Engineer: This site on a HigA2-like helix-turn-helix protein from Clostridium mixes greasy helical surface with charged side chains. How does an antibody Fv cover the first while accommodating the second?

The target sequence is: MKNTNLISMIELSGKDDADFKIGAFLQVLLEYHSISAETIALMSGVSEKEVVYLLETPKLVSLESKYKISKTVMSVRFLFKELES

The starting Fv is: VH: QVQLQESGPGLVKPSETLSLTCTVSGGSISTGSWSWIRQPPGKGLEWIGYIYYKVVTDYNPSLKSRVTISVDTAKNQFSLNLNSVTAADTAVYYCARIHRGGFFWPPDINHESVWGQGTPVTVSS VL: DIVMTQSPLSLPVTPGEPASMSCRSSQSLLDANGGNYLDWYLQKPGQSPQLLIYLASNRASGVSDRFSGSGSGTNFTLKISRVEAEDVGVYYCMQTYEPPYTFGPGTKVDIK

Predicted structure:
């Protein structure tokens, strides 16, 4: 596995779609940094299913829940951005 | 490397429940997308449904009223239950990890789907 | 449901020569990020399907560079630059754009 700064790659991708960026950050946290969907859900005050839906089918997630999850993901990603660098 | 192996009875009586299990090695069932697909004799492929990140399921609308897919994380297995079977349910059943590729980060990740060898199931009196 | 069609349904081939087959979807498989959610599989006689191409154009590991995929949106093509006897089987396209995931009816490739 290459030493690649995944968080920075997403930030610099040039994609402006908010659902894309939040989903991509969430995927990196879950799959590469071993943060569980349950942990993200607890930190956000939402269900685990809502977190997983944001990866697969974001339109099934309410705007309120997207907002709560995005705050968690954006905060947590900074911690792992430092660890990757 | 992820490897999948189907198991279960090859013969099921009409109106009963078809139960199959897929055992996964070389990877964790708790992440990713785990599908069941079937192929009736001499015919094409039909996706039955999946379980995604162990908590989200989605099923082919043609089968949704009769199908359940579940996971056993302790055994690293996922299962198919298909209720009220008829002869039309006779097929080879495959389990598969279908890697949709979602958000593709990082770009150098292996984005490849993996299938089991398949298990034939006959529905007959 | 996204309907997948394939053409031709039967493709007799001569070893050493090129072959080409197509797949069409009833709606675009291209997402906002530029990904085409179309995979190609080969099912050799008596075997499970084997992935050849993912995301329309990427060869799976261990797949010969004789295979190439192209296309975008609703129209996709699989090409074999030089057919070999081991290429015989049924080629399926599959969309993973949205559930239910759906397959084309297959292109059966046989030696003339």
């Amino acid at each position: 596995m290459k030493n690649t700064n995944l968080i920075s790659m997403i930030e610099l991708s040039g994609k402006d779609d908010a659902d894309f960026k939040i989903g991509a950050f969430l995927q990196v946290l879950l799959e590469y940094h071993s943060i569980s969907a349950e942990t993200i859900a607890l930190m956000s005050g939402v269900s685990e299913k809502e977190v997983v839906y944001l990866l697969e089918t974001p339109k099934l997630v309410s705007l309120e829940s997207k907002y709560k999850i995005s705050k968690t993901v954006m905060s947590v990603r900074f911690l792992f951005k430092e660890l990757e660098s | 490397q992820v490897q999948l192996q189907e198991s279960g009875p090859g013969l099921v009586k009409p109106s009963e429940t078809l139960s199959l299990t897929c055992t996964v090695s070389g990877g964790s069932i708790s992440t990713g997308s785990w599908s069941w697909i079937r192929q009736p004799p001499g015919k094409g492929l039909e996706w039955i449904g999946y379980i995604y990140y162990k908590v989200v399921t989605d099923y082919n609308p043609s089968l949704k009223s009769r199908v359940t897919i579940s996971v056993d994380t302790a055994k690293n297995q996922f299962s198919l239950n298909l209720n009220s079977v008829t002869a039309a349910d006779t097929a080879v059943y495959y389990c598969a990890r279908i890697h949709r590729g979602g958000f593709f980060w990082p770009p150098d990740i292996n984005h490849e789907s993996v299938w089991g060898q398949g298990t034939p199931v006959t529905v007959s009196s | 449901d996204i309907v997948m069609t394939q053409s031709p349904l039967s493709l007799p081939v001569t070893p050493g020569e090129p072959a080409s087959m197509s797949c069409r979807s009833s709606q675009s498989l291209l997402d906002a990020n530029g990904g085409n959610y179309l995979d190609w599989y080969l099912q050799k006689p008596g075997q499970s399907p084997q992935l050849l191409i993912y995301l329309a154009s990427n060869r799976a590991s261990g797949v010969s560079d004789r295979f190439s995929g192209s296309g975008s949106g609703t129209n996709f093509t699989l090409k074999i630059s030089r057919v070999e006897a081991e290429d015989v089987g049924v080629y399926y396209c599959m969309q993973t754009y949205e559930p239910p995931y759906t397959f084309g009816p297959g292109t059966k490739v046989d030696i003339k």

Analyst: The structures and outcomes here are all computed predictions, unchecked by experiment. Numbering runs sequentially along each chain. Binder residues carry HC (heavy chain) or LC (light chain), and unmarked residues are the target's.

Initially, CDR-H2 covers V52 and L55 and makes polar bonds to E31, E48 and E56. CDR-H3 reaches L6, F20, A24 and Y32, while CDR-L1 meets K15 and F20.

Engineer: How does HC I109V affect the predicted favourability of binding?

Analyst: It is essentially unaffected. This CDR-H3 position rests against Y32 either way, so the extra carbon of isoleucine seems dispensable. The starting design remains the current lead.

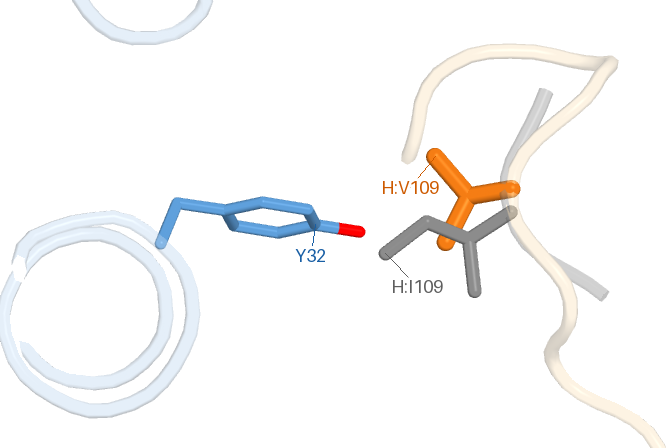
HC I109V beside Y32, with the old side chain gray, the new one orange and target residues blue. Each close-up shows one of several predicted models, with close polar atoms joined by dashes; a bond that most other predictions lack is treated as absent in the text.

Engineer: Is HC Y52W + HC F103Y expected to increase affinity?

Analyst: No, little change is expected. Tryptophan in CDR-H2 covers the same V52, L55 and E56. Tyrosine in CDR-H3 keeps the packing on F20, G23, A24 and L55 and adds a hydrogen bond to the L54 backbone, perhaps only repaying the water its hydroxyl sheds.

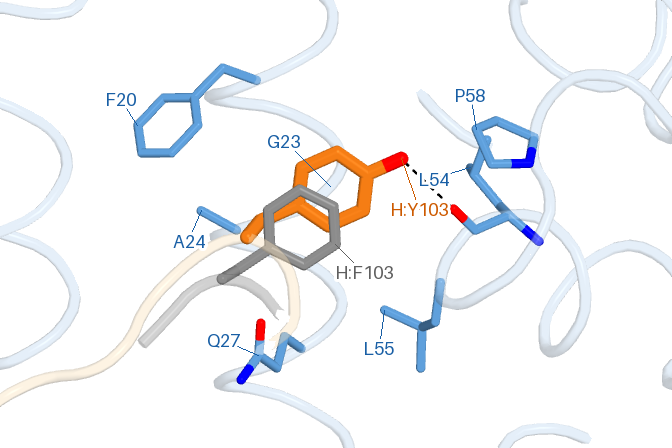
HC F103Y with F20, A24, L54 and L55.

Engineer: Describe how HC Y53K + HC F103A binds compared with the current lead.

Analyst: It is predicted to bind more weakly, with no reliable pose. HC Y53 ordinarily lies against L30, E31, V52 and L55 and hydrogen-bonds to E31. Removing that ring along with HC F103 probably sacrifices too much packing, though their shares are unknown.

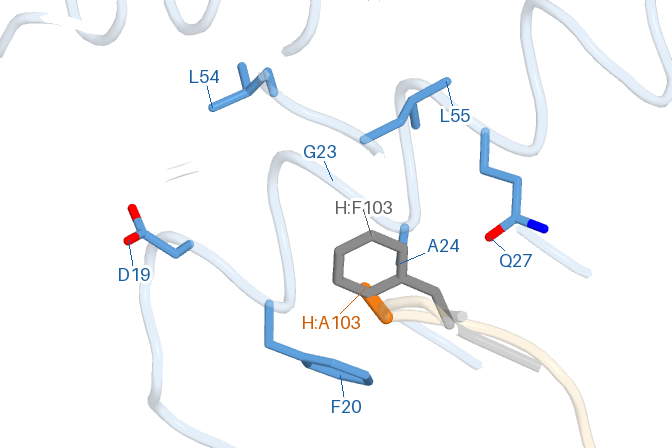
HC F103A with F20, G23, A24 and L55.

Engineer: Does HC R100S + LC N33Q enhance binding?

Analyst: No, modelled binding is about the same. The CDR-H3 arginine only grazes E56, so serine has little to lose. In CDR-L1, glutamine stays against F20 but drops the backbone hydrogen bond to K15.

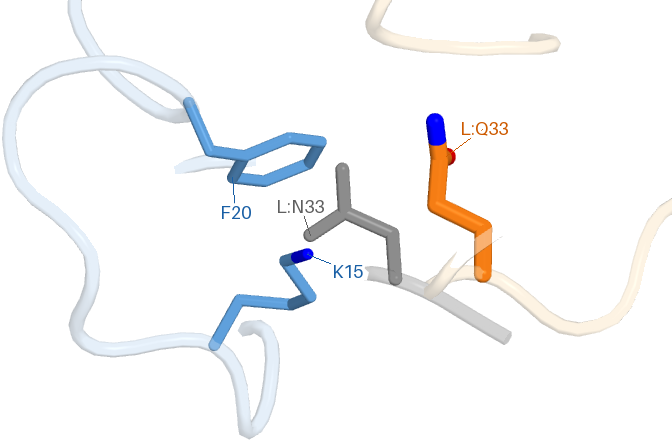
LC N33Q with K15 and F20.

Engineer: Consider LC Y101P. Does it raise, lower or preserve binding?

Analyst: It preserves it, in the prediction. The CDR-L3 tyrosine merely brushes E56, and proline makes no lasting contact. Backbone hydrogen bonds to Q27 and K15 disappear elsewhere without evident cost.

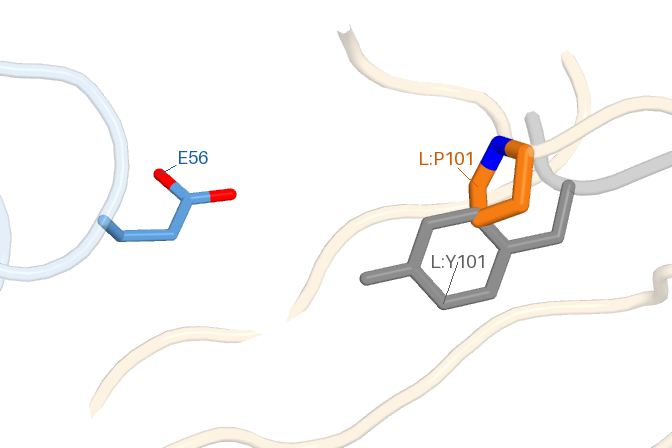
LC Y101P with E56.

Engineer: After HC Y50I + HC Y52F, does the binder attach better?

Analyst: No, it is expected to attach about as before. Isoleucine gives up the hydrogen bond to E56, while phenylalanine still covers V52, L55 and E56. New hydrogen bonds, from HC R100 to L55 and LC A32 to K15, may compensate.

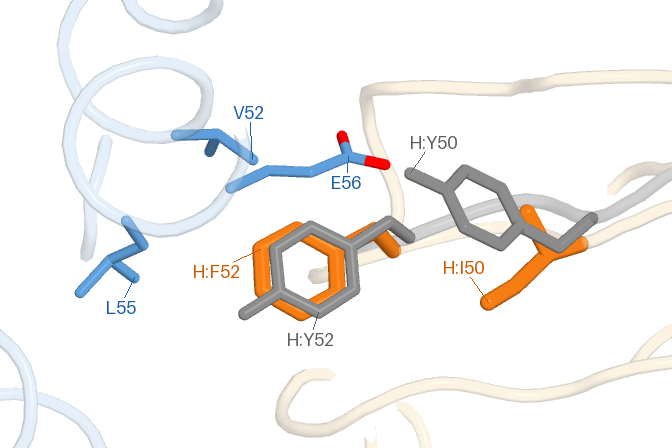
HC Y50I + HC Y52F with V52, L55 and E56.

Engineer: What does HC R100F + HC F103D do to the favourability of binding?

Analyst: It goes down sharply in the prediction, and no dependable pose emerges. Aspartate would bring a charge to the nonpolar patch around F20, while the positive charge near E56 vanishes. Either could contribute.

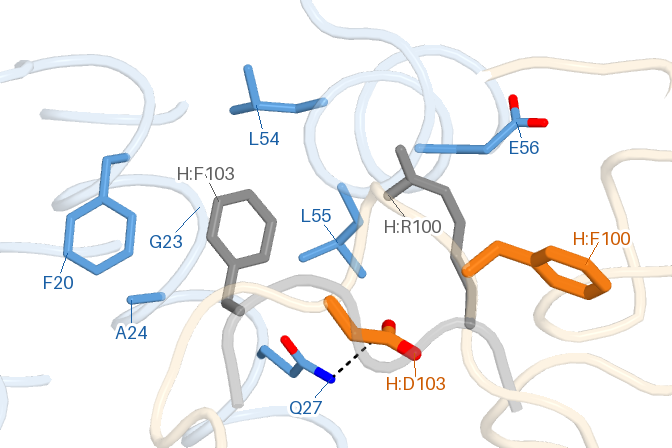
HC R100F + HC F103D with F20, A24, L55 and E56.

Engineer: Is HC F103S expected to increase affinity?

Analyst: No, it should stay about level. Serine abandons the ring's contacts, but HC F104 now meets S13, and HC W105 meets A24 and V28. The loop's other aromatics apparently fill in. The starting design is still the current lead.

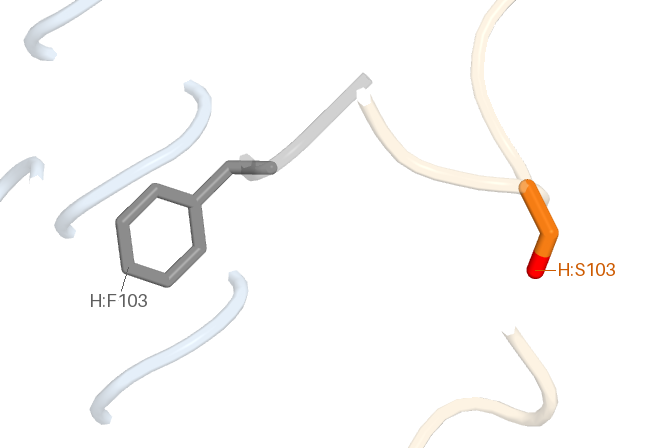
HC F103S, with the old binder superimposed on the new pose and no target residue near enough to draw.

Engineer: How does HC I109F compare with the current lead?

Analyst: It is predicted to bind much the same. The ring keeps Y32 and also reaches E31. With valine, isoleucine and phenylalanine all comparable, size seems to matter little here.

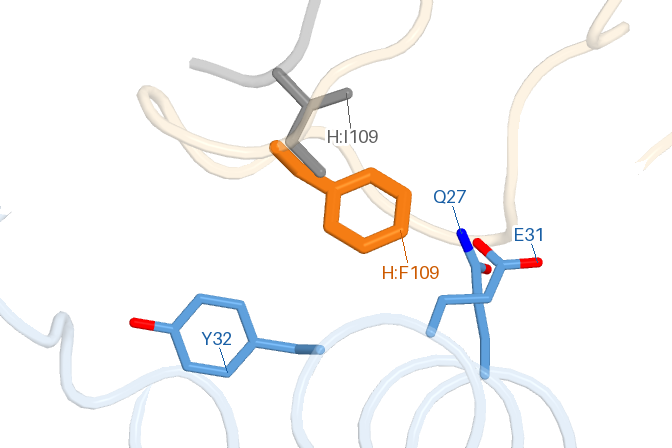
HC I109F with Q27, E31 and Y32.

Engineer: Does LC N33Y enhance binding?

Analyst: Yes, it enhances predicted binding and becomes the current lead. Asparagine touches F20 and makes a backbone hydrogen bond to K15, whereas tyrosine packs against both. A broad ring probably covers F20 and the lysine's hydrocarbon stem better than either amide does. Elsewhere, HC D58 now sits close to the like-charged E56.

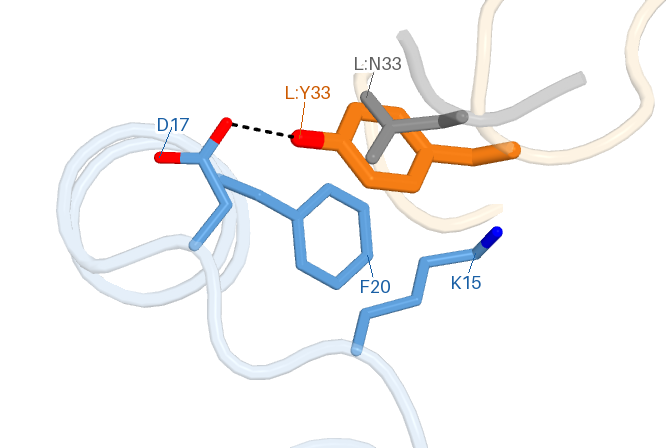
LC N33Y with K15, D17 and F20.

Engineer: Consider HC T31I + HC F103Y. Is binding raised, lowered or preserved?

Analyst: Preserved, by the prediction, so the current lead stays. Neither residue at HC 31, in CDR-H1, holds a steady contact. The tyrosine again bonds to the L54 backbone, but the backbone bond to Q27 is lost.

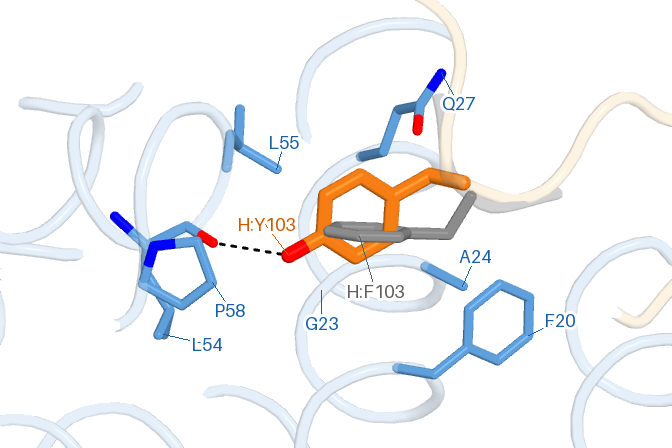
HC F103Y with F20, A24, Q27 and L54.

Engineer: Does the binder attach better after HC V55K + HC D108L?

Analyst: No, it is expected to attach far less well, with no trustworthy pose. The CDR-H2 valine fits against E48 and V52, where a long, charged lysine may sit poorly. Leucine removes a CDR-H3 negative charge beside K2. The two effects cannot be separated.

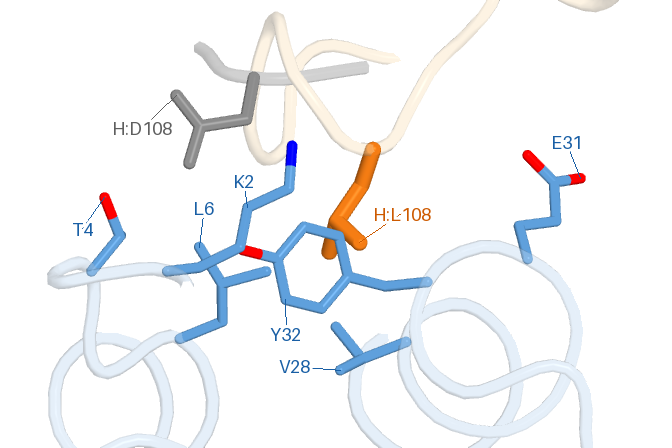
HC D108L near K2, T4 and L6, with the variant superimposed on the earlier design's pose.

Engineer: How is the favourability of binding affected by HC T31I + HC G102K?

Analyst: It is predicted to go up, and both changes join the current lead. HC 31 still has no steady contact. In CDR-H3, glycine skims Q27, whereas lysine skims L55 and P58. The pose shifts: HC P106 moves from L6 to M9, and HC F104 leaves M9 and I10. These light contacts do not explain the gain, and neither change can claim it alone.

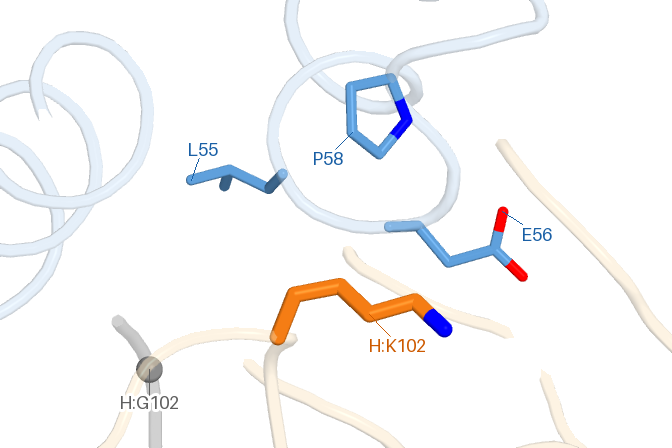
HC G102K with L55, E56 and P58, the old binder superimposed on the new pose.

Engineer: Is HC K54R + LC Y33E expected to increase affinity?

Analyst: No, a decrease is expected, and the current lead stands. Lysine in CDR-H2 now forms salt bridges with E38 and E48, while arginine keeps only E48. Glutamate retains F20 and regains the backbone bond to K15, but sits near D17. Repulsion there and the lost bridge are both plausible costs.

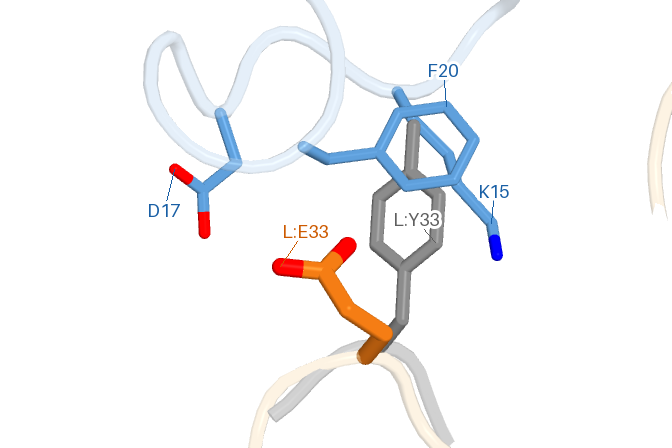
LC Y33E with K15, D17 and F20, the old binder superimposed on the new pose.

Engineer: Describe how HC D58N + HC P106F binds relative to the current lead.

Analyst: It is modelled as binding more tightly, and becomes the current lead. Asparagine in CDR-H2 removes the negative charge beside E56. In CDR-H3, proline touches M9, whereas phenylalanine spreads over I10, A24, Q27 and V28. HC H99 also gains a hydrogen bond to Q27, and HC K102 settles against A24. Less repulsion and fuller packing may both help.

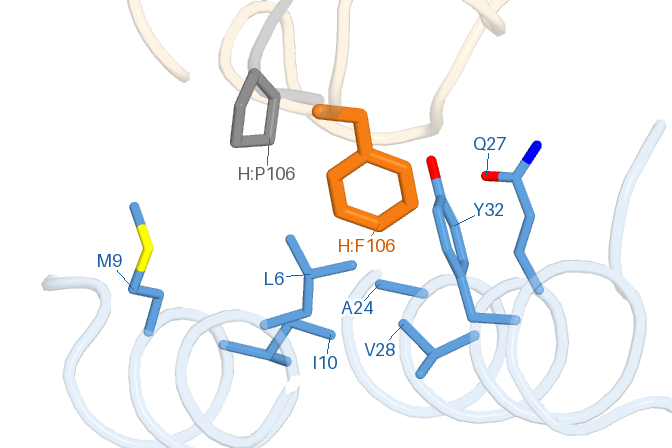
HC P106F with M9, I10, A24, Q27 and V28.

Engineer: Does HC R100K + LC A32Q enhance binding?

Analyst: No, it reduces predicted binding. Lysine keeps the backbone bond to Q27 and adds contact with E56. In CDR-L1, alanine grazes K15, while glutamine hydrogen-bonds to D17. However, HC H99 loses its bond to E31 and HC F103 leaves I10, which may outweigh the additions.

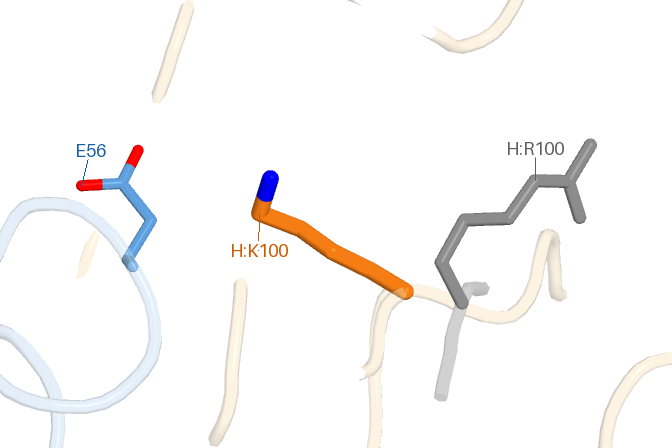
HC R100K with E56.

Engineer: Which design comes out best?

Analyst: The one carrying LC N33Y + HC T31I + HC G102K + HC D58N + HC P106F. It is predicted to bind far better than the start, with a confidently modelled interface.

Its sequence is: VH: QVQLQESGPGLVKPSETLSLTCTVSGGSISIGSWSWIRQPPGKGLEWIGYIYYKVVTNYNPSLKSRVTISVDTAKNQFSLNLNSVTAADTAVYYCARIHRGKFFWFPDINHESVWGQGTPVTVSS VL: DIVMTQSPLSLPVTPGEPASMSCRSSQSLLDAYGGNYLDWYLQKPGQSPQLLIYLASNRASGVSDRFSGSGSGTNFTLKISRVEAEDVGVYYCMQTYEPPYTFGPGTKVDIK

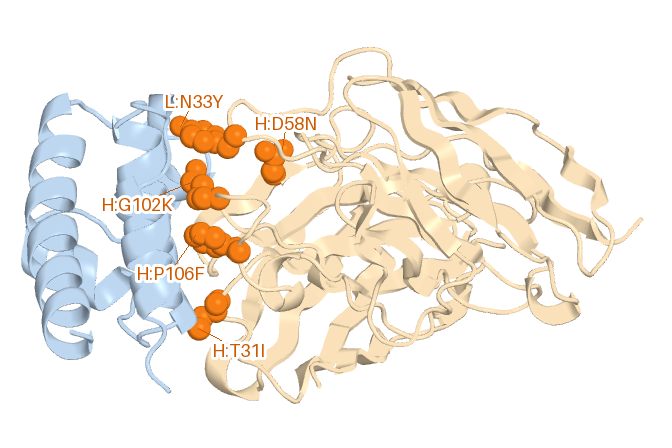
The final complex, with the target pale blue, the binder pale orange and side chains that differ from the start as orange spheres.

Engineer: What does this target want from a binder?

Analyst: The predictions favor broad nonpolar coverage edged with compatible polar groups. In CDR-H2, aromatics at HC 52 and HC 53 and valines at HC 55 and HC 56 cover the surface around V52, with the lysine at HC 54 pairing with E48.

In CDR-H3, the rings of HC F103, HC W105 and HC F106 together cover L6, I10, A24 and V28. The long HC K102 ends up across F20, G23, A24 and L55, where HC F103 starts. Polar HC H99 and HC N110 bond to E31, which HC I31 also touches.

The one gain traceable to a single change is tyrosine at LC 33, against K15 and F20. HC 109 accepts various hydrophobic side chains.

Since the setbacks all involve paired changes, the cautions are tentative. The predictions favor keeping acidic side chains away from D17, E56 and the F20 patch, leaving HC V55 and HC D108 in place, and not removing both rings at HC 53 and HC 103.